# Side-chain replacements in a minibinder for a Spo0A domain protein

The target is a Spo0A C-terminal domain-containing protein from Flavonifractor: MEIAARLRQLGFPSNYVGFPYLACAISLVQTEPEYLYQVFKCLYPAVATAFQTSAACVERDIRTLLCAYWRSGGQPLLQAISPRPLTARPTVSELIALLSGYFQDVGDL

The starting binder has 66 residues: MMEELIRLFAGESDEDIENMAEAFARKGKKEAKTDKSGSRPFYPFAEEFFAELREYKAELRARARQ

A model of the two together, with the target as the first chain:
Amino acid sequence: MEIAARLRQLGFPSNYVGFPYLACAISLVQTEPEYLYQVFKCLYPAVATAFQTSAACVERDIRTLLCAYWRSGGQPLLQAISPRPLTARPTVSELIALLSGYFQDVGDL
Amino acid sequence: MMEELIRLFAGESDEDIENMAEAFARKGKKEAKTDKSGSRPFYPFAEEFFAELREYKAELRARARQ
């Protein structure tokens, strides 16, 4: 329920198709963490099913959102919540893992 | 599944909901252009989803006023 608001607080723009895809992916990982080990076989297809699109589109559209986020100067906010140094823009799967872990921790508090 | 997605975004402002809806419309328009079939709307799910999300938010507002 609060995932989309937290993404916006971190600076992710809501005017990308990847925004709702990313929120959905994080929601799925929070209920089934094993999705992170099978992103192409399970996670992206599950998001794609929910939005009646393809897994390739899901990954691509989230990557487009991430690229826009990184270019707009989002790295400091993302680094602040990362358990590890961010030396480069993360992959889509790394982003989902990072955000899912952070949102789980703050949800528990 | 539709209900679960609606709840995921129900807390979003009207502006953010419209931003998301516009993003899907732009993507669908772009794909129709490249598809060349030109016969049907792309992302019919998105039209239904955002219509239901708007209705759900309107219902929540009506209850909050009572």
């Amino acid at each position: 329920m609060e995932i989309a608001a937290r993404l916006r607080q971190l600076g992710f723009p809501s005017n990308y198709v990847g925004f709702p895809y990313l929120a959905c992916a994080i929601s799925l990982v929070q209920t089934e963490p094993e999705y992170l080990y099978q992103v192409f076989k399970c996670l992206y297809p599950a998001v794609a099913t929910a939005f009646q699109t393809s897994a390739a589109c899901v990954e691509r559209d989230i990557r487009t959102l991430l690229c826009a986020y990184w270019r707009s100067g989002g790295q400091p906010l993302l680094q602040a919540i990362s358990p590890r140094p961010l030396t480069a823009r993360p992959t889509v799967s790394e982003l989902i893992a990072l955000l899912s872990g952070y949102f789980q921790d703050v949800g528990d508090l | 599944m539709m209900e679960e997605l609606i709840r995921l975004f129900a807390g979003e402002s009207d502006e953010d909901i419209e931003n998301m809806a516009e993003a899907f419309a732009r993507k669908g328009k772009k794909e129709a252009k490249t598809d060349k079939s030109g016969s049907r709307p792309f992302y019919p799910f998105a039209e239904e989803f955002f219509a239901e999300l708007r209705e759900y938010k309107a219902e929540l507002r009506a209850r909050a006023r009572q």

The site is largely helical. Target A4, F19, P20, A23, C24, A50 and F51 offer a nonpolar surface, bordered by polar R8, S14, N15 and D61. Every structure and outcome here comes from computation, and no affinity has been measured. Each design alters the binder and is compared with the baseline, the best design up to that point.

## L8Y, A23V, R26Y and F45D

Binder L8 rests on target C24 and S27, and binder A23 on target N15, Y16 and V17. Binder R26 hydrogen-bonds to the target's N15 backbone, while binder F45 covers target A50, F51 and Q52. What happens when all four change?

Affinity is expected to drop sharply, and the binder cannot be placed reliably. Putting a charged aspartate against nonpolar surface is one plausible cause.

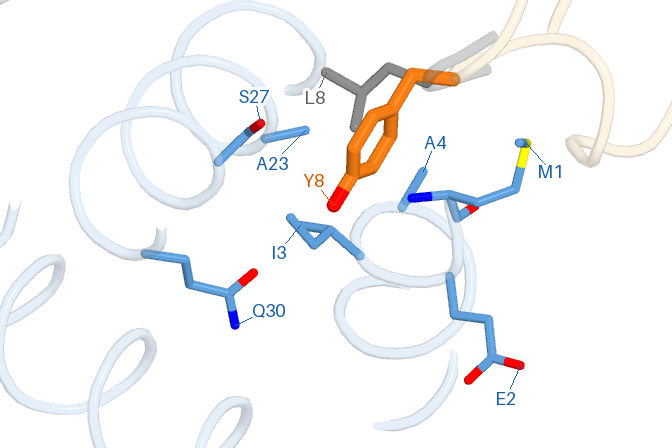
L8Y, overlaid on the earlier pose near target A23 and S27, with the old side chain gray, the new one orange and target residues blue. In every panel, a dashed line is a polar contact in that particular model; a bond that most other predictions lack is treated as absent in the text.

## E12L and K33R

Binder E12, in a loop, touches target A4, hydrogen-bonds to the A5 backbone and forms a salt bridge with R8. Binder K33 has no lasting contact. How does trading a charge for leucine fare?

The pair is predicted to strengthen binding, and becomes the baseline. L12 keeps only the contact with target A4, but binder F9 reaches target F51 and binder M20 gains a backbone hydrogen bond to target S14. Leucine may seat the nonpolar surfaces better, although R33, still off the interface, could contribute.

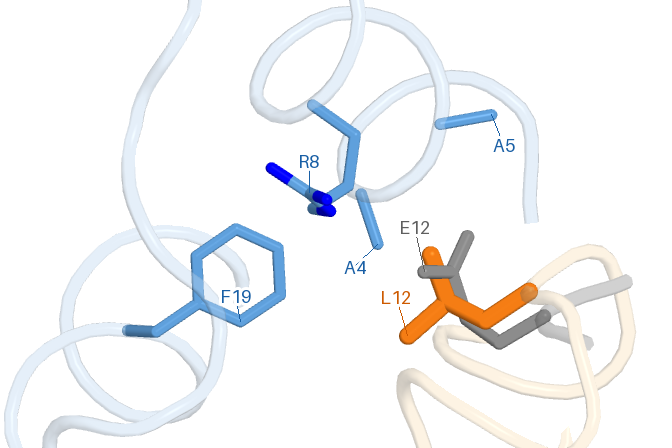
E12L beside target A4, A5, R8 and F19.

## R7K and Y43A

Binder R7 has no consistent partner, while binder Y43 hydrogen-bonds to the backbone of target F51. How much does that bond matter?

Predicted affinity is essentially unchanged, so the baseline stays. Neither new residue engages the target, but binder F49 now meets target F51. The bond seems dispensable, or perhaps compensated.

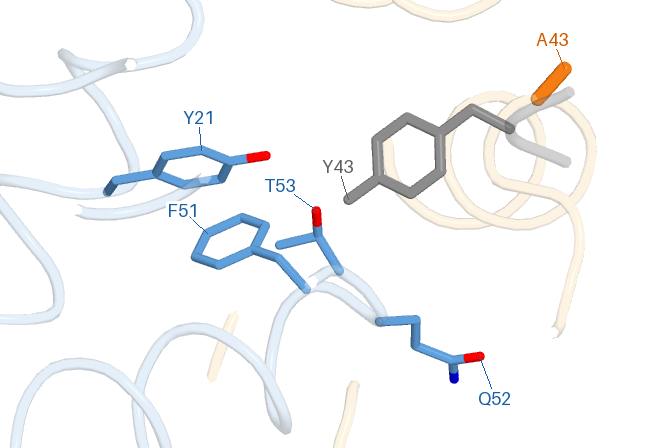
Y43A near target Y21, F51, Q52 and T53.

## L8H and N19K

Binder L8 lies against target C24 and S27. Binder N19 touches target S14 and N15, hydrogen-bonding to the serine. What do histidine and lysine do here?

The replacements are computed to be about neutral and are not kept. H8 only grazes the target, and K19 retains its neighbors without the hydrogen bond. Both positions appear to allow some variation.

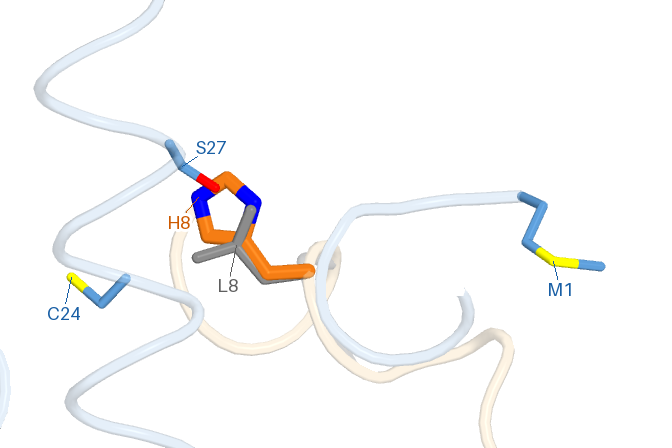
L8H near target M1, C24 and S27.

## L12V and F24L

Binder L12 touches target A4, and binder F24 spans target V17, P20 and Y21. Both stay hydrophobic but shrink. What follows?

This design is expected to be a much weaker binder. V12 still meets target A4, whereas L24 loses target P20. Leucine probably covers less of this surface than the flat ring does, though valine may share the cost.

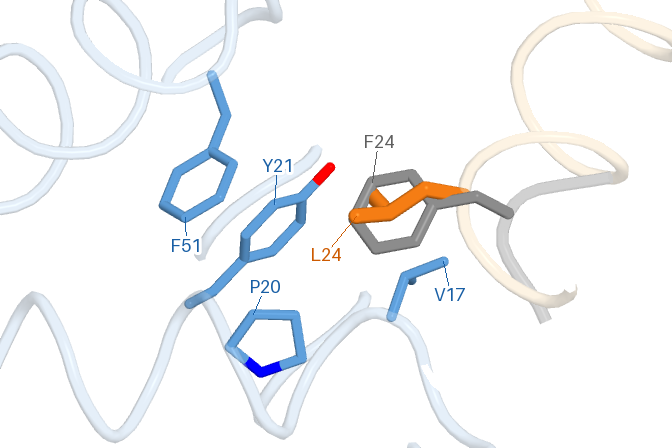
F24L against target V17, P20, Y21 and F51.

## L5G, F9Q, G11D and F24I

Binder L5 contacts target A50 and F51; binder F9, target A4, P20, A23 and F51; and binder F24, target V17, P20 and Y21. Binder G11 has no regular partner. How does the interface respond?

The set is computed to be strongly unfavorable, with no dependable binding geometry. Stripping away so much hydrophobic surface is a likely reason, and glycine may also loosen the first helix.

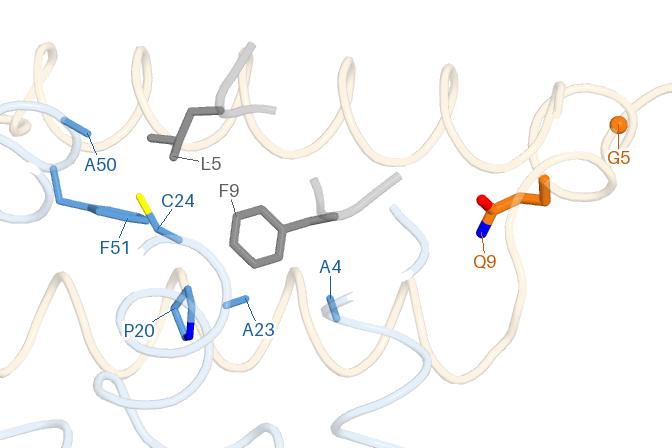
F9Q and L5G, overlaid on the earlier pose near target P20, C24, A50 and F51.

## E31L and K36P

Binder E31 only brushes target R60, and binder K36, in the third helix, makes no persistent contact. What comes of changing such outlying positions?

These replacements are expected to enhance affinity and are carried forward. Neither new residue engages the target, so contacts do not explain the gain. Proline might restrict the binder's backbone usefully, but that is conjecture.

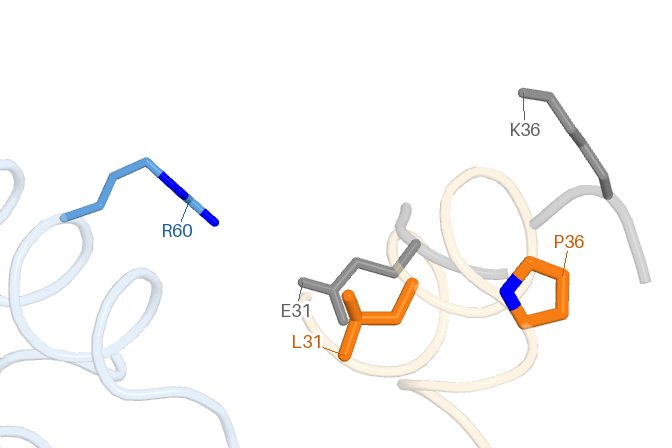
E31L and K36P, with target R60.

## L12E and F42H

Binder L12 now lies against target A4 and F19, while binder F42 skims target Y21 and F51 through T53. What does returning to glutamate, with histidine at 42, do?

The pair is predicted to weaken binding greatly. E12 recovers its salt bridge to target R8 and its backbone bond to target A5, but binder F9 loses target F51, and H42 has no stable contact. This echoes the earlier preference for leucine, although neither comparison isolates position 12.

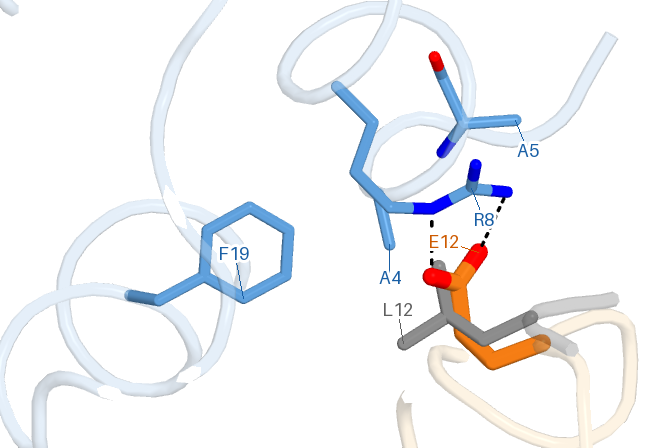
L12E beside target A4, A5, R8 and F19.

## A23Y and F42Y

Binder A23 sits against target N15 and Y16, and binder F42 lightly touches the region around target F51. How does tyrosine suit these places?

A far weaker binder is expected, and its position on the target is uncertain. The step from a methyl group to a ring at 23 may crowd the target's loop, though the added hydroxyl at 42 could also matter.

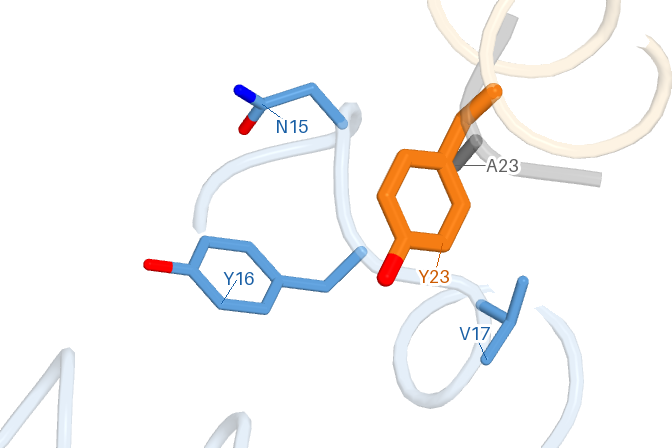
A23Y beside target N15, Y16 and V17.

## K29R, G38E, S39A and E55A

None of these binder residues contacts the target consistently. The first belongs to the second helix and the rest to the third. Which way does the prediction move?

The combination is computed to be favorable and becomes the baseline. E38 gains a hydrogen bond to target S54, while the others remain out of contact. That bond may help, as may residues more inclined to form helix than glycine and serine.

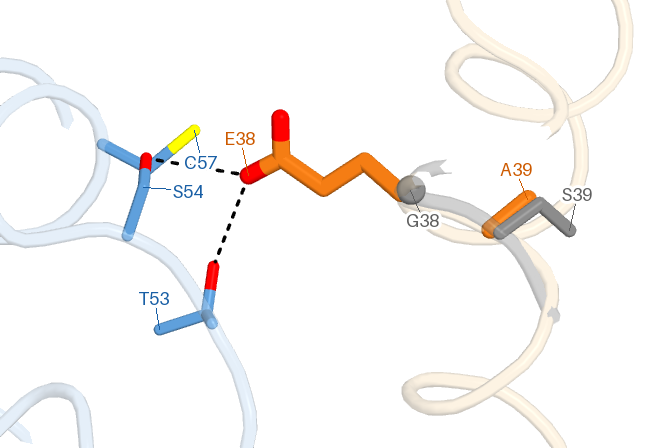
G38E and S39A near target T53, S54 and C57.

## L8F and F45Y

Binder L8 contacts target C24 and S27, and binder F45 covers target A50, F51 and Q52. What does slightly more bulk at each bring?

Together they are expected to reduce affinity substantially, even though Y45 keeps its neighbors and hydrogen-bonds to the target's A50 backbone. F8 meets target I3, A23 and S27, while binder L5 loses target C24 and binder L12 loses target F19. Since histidine was tolerated at 8, the larger phenyl ring or the new hydroxyl at 45 may disturb the fit.

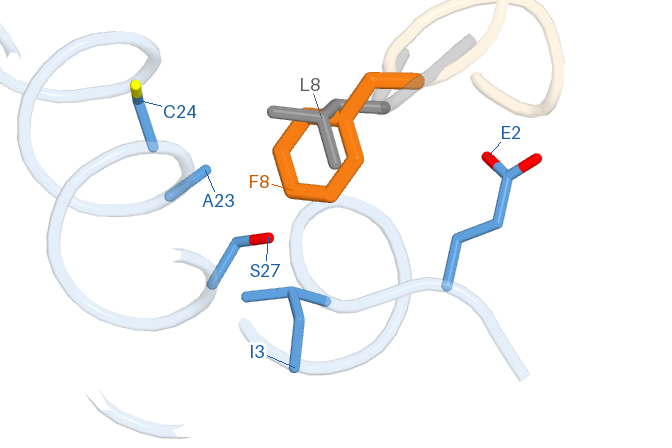
L8F near target I3, A23, C24 and S27.

## F9R and M20Y

Binder F9 lies among target A4, P20, A23 and F51. Binder M20 contacts target F19 and P20 and shares a backbone hydrogen bond with target S14. How do arginine and tyrosine compare?

Binding is predicted to weaken severely, and no trustworthy complex emerges. Arginine would bring charge into nonpolar surroundings, and a rigid ring may not fit where flexible methionine does.

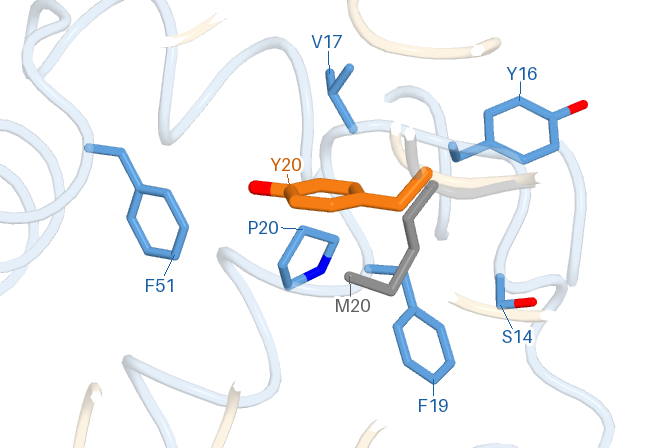
M20Y near target S14, F19, P20 and F51.

## L8R, A23W, K27Y and P41N

Binder L8 touches target C24 and S27, binder A23 adjoins target N15 and Y16, and binder K27 forms a salt bridge with target D61. Binder P41 just reaches target Q52. What is their combined effect?

The design is computed to be highly unfavorable, leaving its placement unresolved. Tryptophan may crowd the target's loop, and tyrosine cannot supply the salt bridge, but the individual costs are unknown.

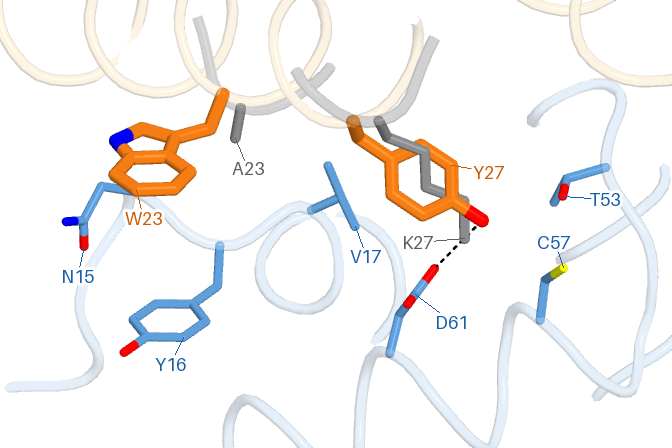
K27Y and A23W near target N15, Y16, V17 and D61.

## R7Y, A10N, L12H and F24Y

Binder R7 and A10 graze target E2. Binder L12 contacts target A4 and F19, and binder F24 meets target V17, P20, Y21 and F51. How do these surfaces take to polar rings?

A large loss of affinity is expected, with no reliable arrangement of the chains. Polar groups at 12 and 24 may be costly to bury.

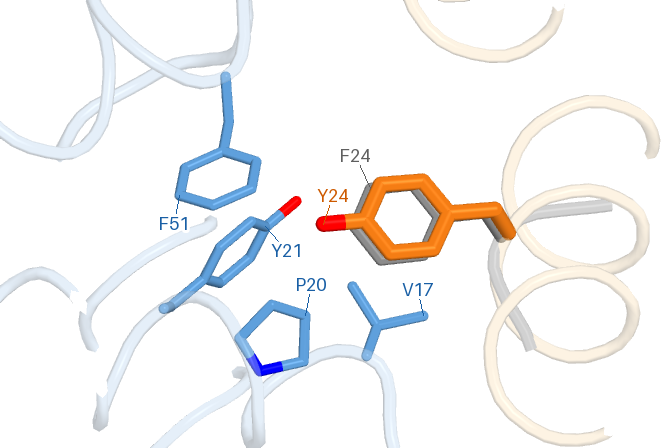
F24Y against target V17, P20, Y21 and F51.

## L5P, A10S, M20S and F45L

Binder L5 touches target C24, A50 and F51, and binder A10 skims target E2. Binder M20 meets target S14, F19 and P20, and binder F45 meets target A50, F51 and Q52. Where does this set lead?

It is expected to be a much weaker binder, and cannot be positioned with confidence. Proline may distort the first helix, while serine at 20 and leucine at 45 offer less hydrophobic surface.

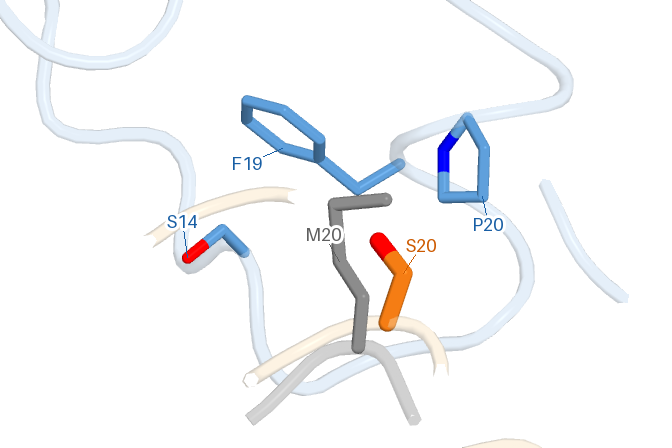
M20S beside target S14, F19 and P20.

## F9L and F45I

Binder F9 reaches target A4, P20, A23 and F51, while binder F45 covers target A50, F51 and Q52. Are aliphatic side chains interchangeable with these rings?

The pair is predicted to weaken binding markedly. L9 retains only target P20 and I45 only target Q52. Both lose target F51, suggesting that reach and shape matter beyond hydrophobicity.

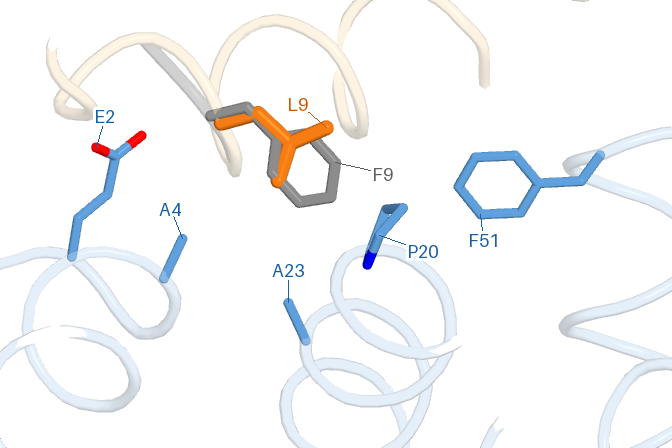
F9L near target A4, P20, A23 and F51.

## The resulting design and what the target favors

The best design carries E12L, K29R, E31L, K33R, K36P, G38E, S39A and E55A. It has a confidently modelled interface and is expected to be a far stronger binder than the start.

Its sequence is: MMEELIRLFAGLSDEDIENMAEAFARKGRKLARTDPSEARPFYPFAEEFFAELRAYKAELRARARQ

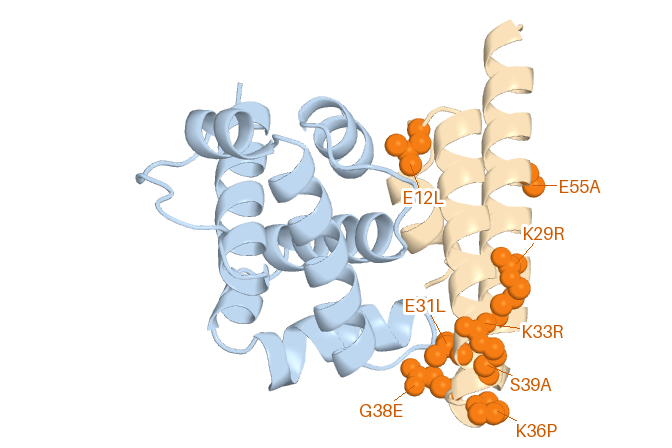
The final complex, with the target pale blue, the binder pale orange and changed side chains as orange spheres.

The predictions favor a hydrophobic center: phenylalanine at binder 9, 24 and 45 around target F51, leucine at 5 and 12, and methionine at 20. They also favor a small residue at binder 23, against the target's loop. Because replacements came in groups, these preferences are inferences.

At the rim, the favored design pairs binder D16 with target R8, binder K27 with target D61 and binder E38 with target S54, while binder R26 bonds to the target's N15 backbone. Binder 7, 19 and 43 appear more forgiving, and 8 accepts histidine.

The predictions argue against shrinking the central rings, adding charged or polar groups to the nonpolar patch, enlarging 23, or accepting a new hydrogen bond or salt bridge at the expense of hydrophobic fit.